Our target was a proteophosphoglycan from Alphaproteobacteria, or possibly one domain of it.

Its sequence was: MHIDRGGVWHYLNSPIGRKELVRLFSTVLRRDDDGDYWLITPAEVGRITVEDAPFLAVEMTVSGNGEEQIVTFRTNMDVLISVNDAHPIRVDINPDTDEPSPYLVMDGNIEALITRAVYYELVTLGHEKDGIFGIWSSGSFFSLGALSAKEAGT

We began with a helical minibinder of 84 residues: MRERLKRLSEEEREALIDRLIEKHREILQGDLGADDIEEARSIFSVLRELAKLSEDSRRYVLRRLYEEYGDEDAVEFMEDRLSR

This is the structural model for those sequences.
């Protein structure tokens, strides 16, 4: 089984068309201590390949303001995850292209790739604090990576 | 292992199926290490042999999977895997 960069689940080289089935399998997806992904059911224990991240953060909502702000993502499996110390944002920067790859860290170190459109919305909430560009959520400040001031200002 | 499973009564096989499914649930609730993956593979191997051993055991495995997952398509997927 394989999860592609677009968050589409494939079985036997074909997309799984039933969204309810994919959502059920997403609940038994686990990541081991080496960072490998597994589908674990009573009828199958198999390593799966994940091209980038197994989930996408496809929508963002914001409640509150200032340091009491809460940023909440909705995944492509319709799970709501609020950004907090247990579920932080992690941004990788491609050293060759300087392109950011932002992730939401979910339970079990499973990640959702934050889509480009949602990331640009997120950047509009950004503030500089102690030389770090980031956002407040759930009483903590989360870095949005080394994103340049020109990208944040566009 | 098949020979040991054949010696069990139908009631003993059902109790074994119940314990294996509960143990699998416990594995999913904890941190996943290499020992847990091997245990999950062992549970699958035993459930597969039970499902092949008799129609009554197969029916009981599938009923318990439906009770655990509640989705007919998911149970059909698992049945296909257990039949291999």
């Amino acid at each position: 089984m394989h999860i592609d960069r677009g968050g589409v689940w494939h079985y036997l080289n074909s997309p799984i068309g039933r969204k309810e089935l994919v959502r059920l399998f997403s609940t038994v997806l686990r990541r081991d201590d080496d960072g490998d992904y597994w589908l674990i059911t009573p009828a199958e224990v198999g390593r799966i390949t994940v091209e980038d991240a197994p989930f996408l953060a496809v929508e963002m909502t914001v409640s509150g303001n200032g340091e009491e702000q809460i940023v909440t993502f909705r995944t492509n499996m319709d799970v709501l995850i609020s950004v907090n110390d247990a579920h932080p944002i992690r941004v990788d920067i491609n050293p060759d292209t300087d392109e950011p790859s932002p992730y939401l860290v979910m339970d079990g170190n499973i990640e959702a790739l934050i889509t480009r459109a949602v990331y640009y919305e997120l950047v509009t909430l950004g503030h500089e604090k102690d030389g770090i560009f980031g956002i407040w959520s759930s009483g903590s400040f989360f870095s949005l990576g080394a994103l340049s001031a020109k990208e944040a200002g566009t | 292992m098949r020979e040991r499973l054949k010696r069990l009564s139908e009631e003993e096989r059902e109790a074994l199926i119940d314990r294996l499914i509960e143990k699998h649930r416990e594995i999913l609730q904890g941190d996943l290490g290499a020992d847990d993956i091997e245990e999950a593979r062992s549970i699958f191997s035993v459930l597969r042999e039970l499902a092949k051993l008799s129609e009554d055991s197969r029916r009981y495995v599938l009923r318990r999977l439906y009770e655990e997952y509640g989705d007919e398509d998911a149970v059909e997927f698992m049945e296909d895997r257990l039949s291999r």

The site on the target combined a helical patch, including Leu21, Leu24, Phe25 and Val28, with strands carrying Arg30, Trp38, Ile40 and Glu44. Loops contributed Tyr11, Arg18, Pro42 and Ala43. Nobody measured binding here; every structure and outcome came from a predictive model.

## Mutant 1: D73E

We start in the binder's fifth helix, where Asp73 formed a salt bridge with the target's Arg18. With D73E, the predicted affinity improved. Glutamate kept the bridge and also touched the target's Leu21, so its extra methylene probably added packing while preserving the charge pair. This became our working design.

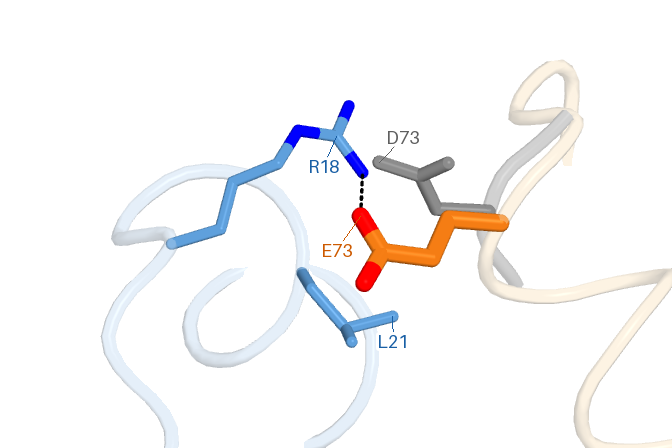
D73E beside the target's Arg18 and Leu21, with the old side chain gray, the new one orange and target residues blue. The close-ups each come from a single predicted structure, whose polar contacts are dashed; only those that persist from model to model count as bonds in the text.

## Mutant 2: I37L

Ile37, in the binder's third helix, rested against the target's Trp38. The binder with I37L was predicted to outbind the working design, and we kept the mutation. Leucine touched the same tryptophan, so the contacts offered no explanation, though leucine generally suits a helix better.

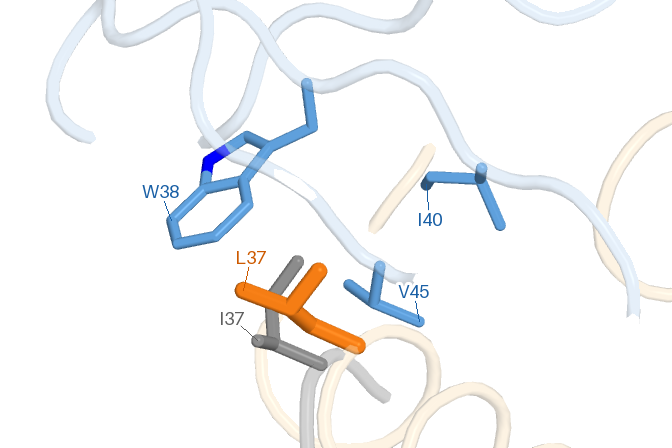
I37L with the target's Trp38, Ile40 and Val45.

## Mutant 3: L28Y

In helix two, the binder's Leu28 lay against the target's Val28, Arg30 and Ile40, its backbone hydrogen-bonded to that arginine. Taking on L28Y meant a large predicted loss of binding. The model could no longer place the binder reliably, perhaps because a rigid, hydroxyl-bearing ring fitted this spot poorly. Leucine stayed.

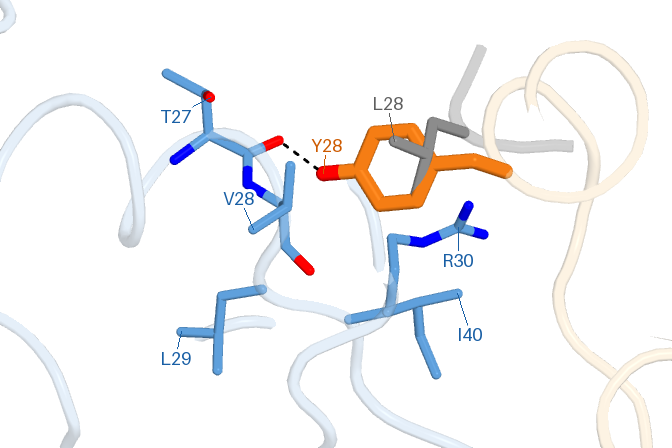
L28Y among the target's Val28, Arg30 and Ile40.

## Mutant 4: R81F

The binder's Arg81, in helix five, touched the target's Ala43, hydrogen-bonded to Tyr11 and formed a salt bridge with Glu44. So, R81F versus the working design: the mutant was modelled as binding more weakly. Phenylalanine still met Tyr11 and Glu44, but the binder shifted, and the missing polar bonds were the likely cost. We retained arginine.

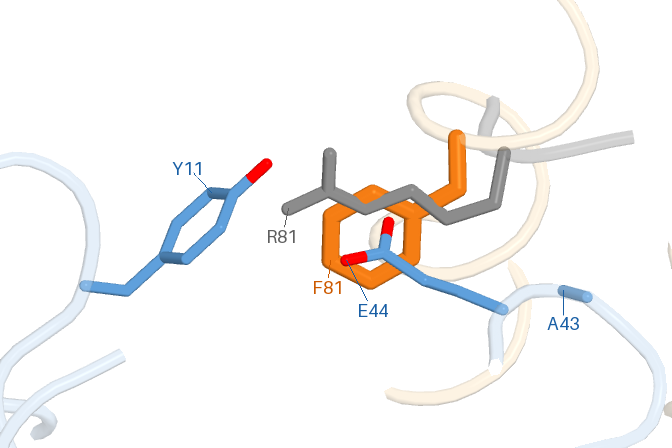
R81F with the target's Tyr11, Ala43 and Glu44.

## Mutant 5: H24F

Back in helix two, the binder's His24 lay along the target's Ile40, Thr41 and Pro42, hydrogen-bonding to the Ile40 backbone. Following H24F, the complex showed impaired binding in the model. Phenylalanine covered the same residues without that bond, and the binder's Leu28 lost touch with the target's Val28. A ring with a polar group seemed preferable, and histidine remained.

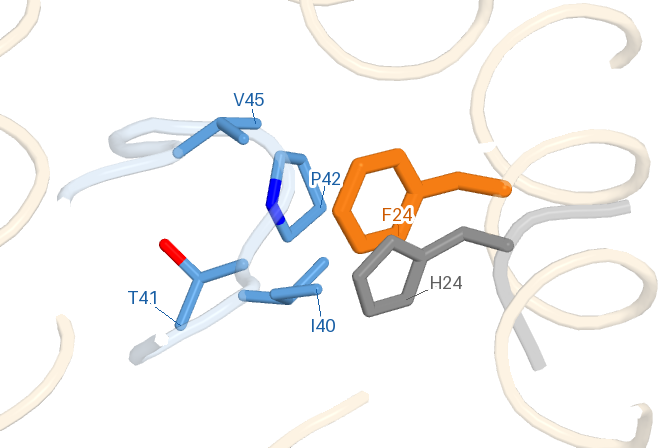
H24F alongside the target's Ile40, Thr41 and Pro42.

## Mutant 6: L82W

Near the binder's C-terminus, Leu82 touched the target's Ala43. For the L82W mutant, the computed affinity fell steeply. No dependable binding arrangement emerged, plausibly because the indole was too bulky to sit against that loop. We left this mutation behind.

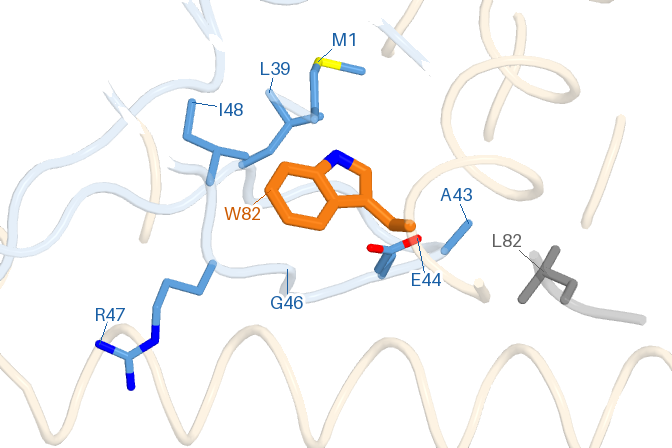
L82W, laid onto the earlier design's pose, near the target's Ala43 and Glu44.

## Mutant 7: D71G

Asp71, in the loop before the binder's last helix, formed another salt bridge to the target's Arg18. The binder with D71G was expected to underperform the working design. Glycine only grazed the target's Glu20. The binder's Glu72 and Glu73 gained backbone hydrogen bonds to Glu20, but Glu73 now sat near that like charge, and packing against the target's Leu21, Tyr11 and Glu44 thinned. The aspartate probably helped position the helix, and it stayed.

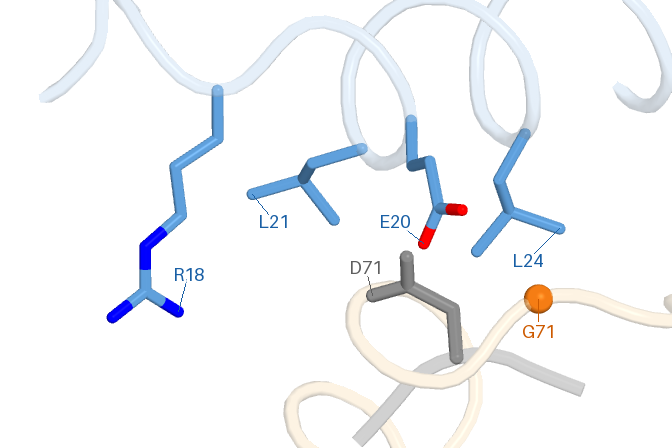
D71G with the target's Arg18, Glu20, Leu21 and Leu24.

## Mutant 8: Y69H

Tyr69, in the binder's fourth helix, leaned on the target's Leu24 and Pro42. Adopting Y69H brought a severe loss of predicted binding. The model found no trustworthy complex, suggesting that the smaller, more polar imidazole could not cover this nonpolar surface. We continued with tyrosine.

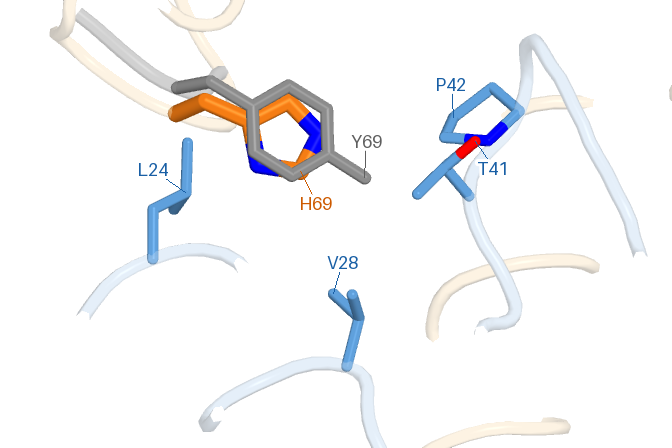
Y69H near the target's Leu24 and Pro42.

## Mutant 9: F77A

The binder's Phe77, in helix five, met the target's aromatic Tyr11 and Phe25. Set F77A against the working design, and the mutant bound far more weakly in the prediction. Its placement became uncertain, presumably because a methyl group could not replace the ring in that aromatic cluster. Phenylalanine was retained.

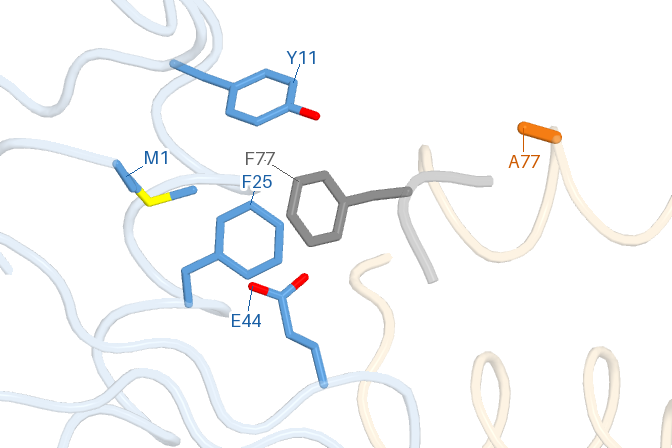
F77A, laid onto the earlier design's pose, with the target's Met1, Tyr11 and Phe25.

## Mutant 10: L32I

In the loop after helix two, the binder's Leu32 touched the target's Arg30, Asp32 and Ile40. Following L32I, the complex showed improved predicted binding. Isoleucine kept Arg30 and Ile40 but left Asp32, while the binder's Leu37 now reached Ile40 too. The changed branching may have gathered the nonpolar packing around that residue. L32I joined the working design.

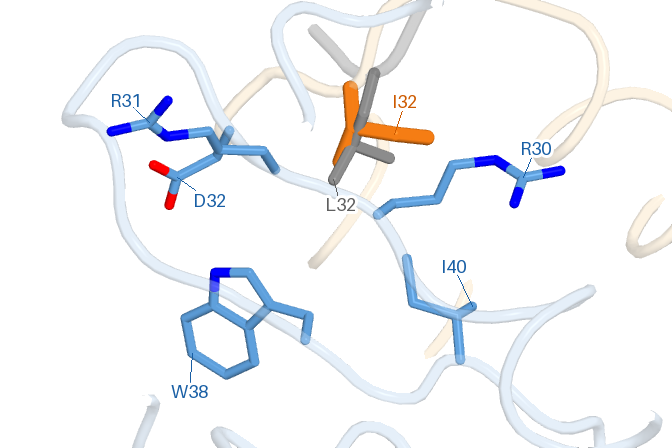
L32I with the target's Arg30, Asp32, Trp38 and Ile40.

## Mutant 11: L28E

We return to the binder's Leu28, still nestled against the target's Val28, Arg30 and Ile40. With L28E, the modelled affinity declined sharply, and no credible docking remained. Despite the nearby arginine, burying a carboxylate beside valine and isoleucine was probably too costly. We discarded the mutation.

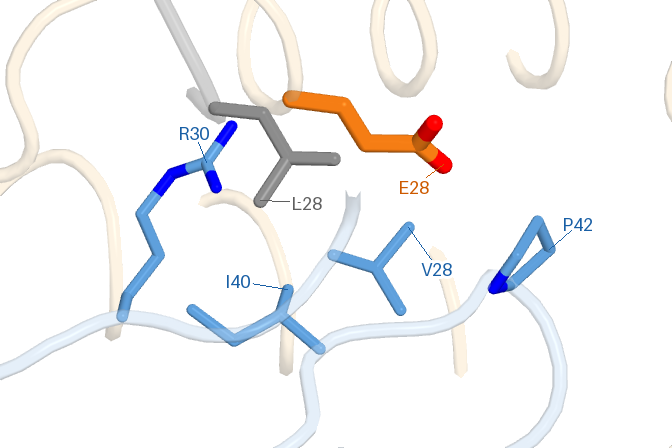
L28E among the target's Val28, Arg30, Ile40 and Pro42.

## Mutant 12: L28M

Next, L28M replaced that same leucine, with the same target neighbours. This mutant was computed to outbind the working design. Methionine preserved the packing and the backbone bond to Arg30, while the binder's Ala74 and Met78 picked up the target's Leu24 and Thr41, respectively. Flexible and nonpolar, it may have let the binder settle in where tyrosine and glutamate could not. We carried it forward.

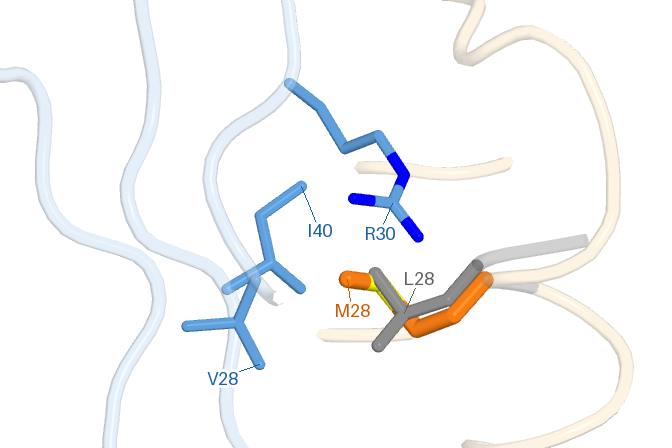
L28M with the target's Val28, Arg30 and Ile40.

## Mutant 13: H24Y

By now, the binder's His24 touched the target's Ile40, Thr41 and Pro42 without a hydrogen bond. Introducing H24Y produced essentially no change in predicted binding. Tyrosine kept those contacts and bonded to the Ile40 backbone, and the binder's Ile32 gained a backbone bond with the target's Asp33. The polar group may explain why tyrosine was tolerated better than phenylalanine, but the added bonds brought no evident advantage. Histidine stayed.

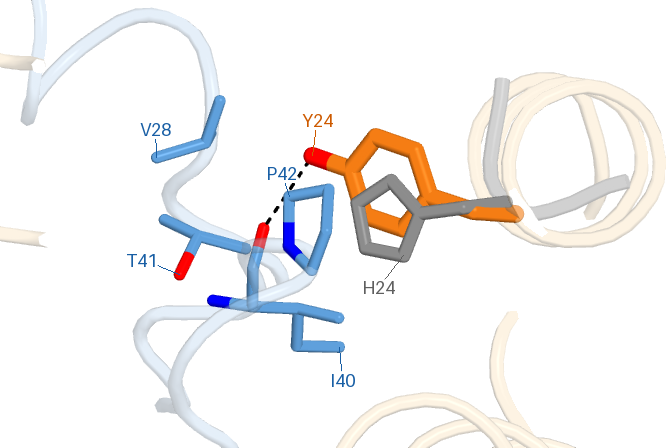
H24Y beside the target's Ile40, Thr41 and Pro42.

## Mutant 14: L47R

Leu47, in the binder's third helix, sat against the target's Pro42. So, L47R versus the working design: the mutant's expected binding was much weaker. The model could not settle on a complex, probably because a long, charged side chain disrupted the nonpolar packing around the proline. We kept leucine.

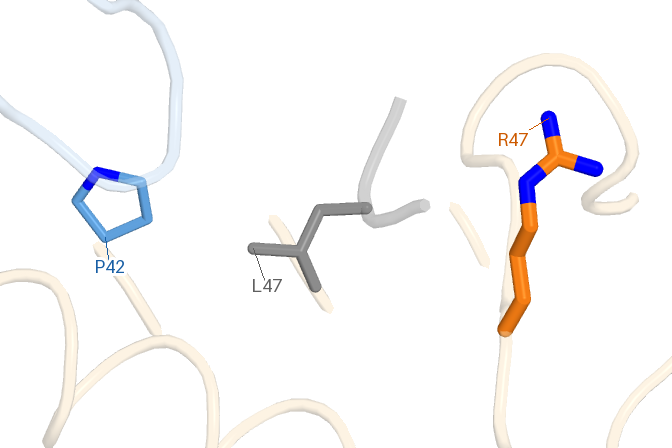
L47R, laid onto the earlier design's pose, beside the target's Pro42.

## Mutant 15: F44Y

One helical turn away, the binder's Phe44 spanned the target's Pro42, Ala43 and Glu44. Following F44Y, the complex showed about the same modelled binding. Tyrosine kept Ala43 and Glu44 but lost Pro42, and its hydroxyl apparently found no useful partner. The working design was unchanged.

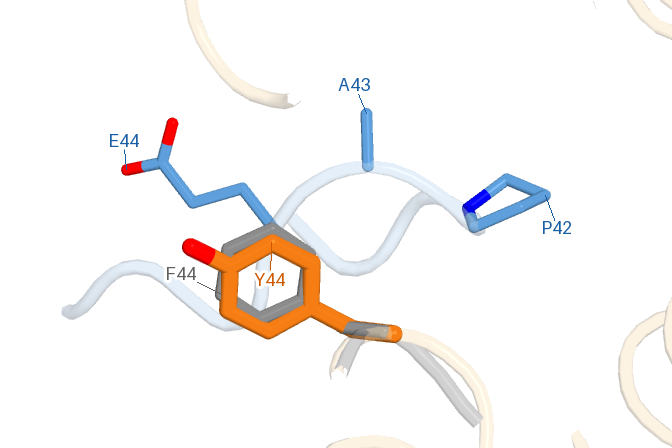
F44Y with the target's Pro42, Ala43 and Glu44.

## Mutant 16: F44A

F44A removed that same ring from the target's Pro42, Ala43 and Glu44. For this mutant, the predicted affinity rose. Alanine touched only Ala43, but the binder's Arg48 now hydrogen-bonded to that residue's backbone. Either aromatic ring may have blocked the arginine's approach. We accepted the mutation.

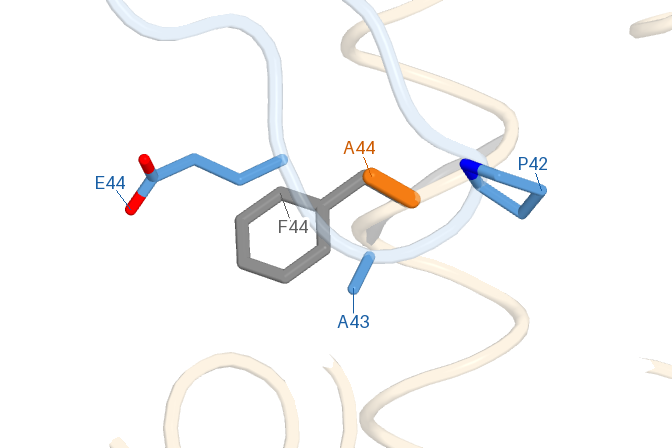
F44A with the target's Pro42, Ala43 and Glu44.

## What the target wanted

The best design combined D73E, I37L, L32I, L28M and F44A. It was predicted to bind far better than our starting point, and the model was confident in its interface.

Its sequence was: MRERLKRLSEEEREALIDRLIEKHREIMQGDIGADDLEEARSIASVLRELAKLSEDSRRYVLRRLYEEYGDEEAVEFMEDRLSR

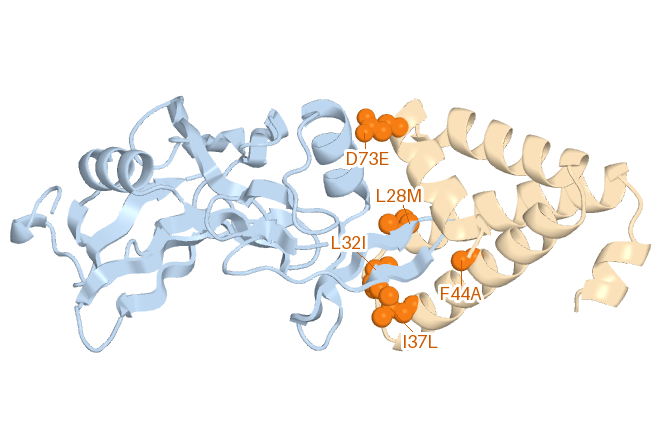
The final complex, with the target pale blue, the binder pale orange and side chains differing from the start as orange spheres.

The predictions favored nonpolar binder residues around the target's Ile40: methionine at 28, isoleucine at 32 and leucine at 37, with histidine or tyrosine alongside at 24. They also favored the binder's Leu47 and Tyr69 against the target's Pro42, and its Phe77 against the target's Tyr11 and Phe25. Beside the target's Ala43, they preferred alanine at binder position 44 and leucine at 82.

Charge was favored where it had a partner: the binder's Asp71 and Glu73 facing the target's Arg18, and its Arg81 facing Glu44 and Tyr11. Above all, the predictions argued against glutamate at binder position 28 or arginine at 47, bulky aromatics at 28 or 82, and shrinking the rings at 69 or 77.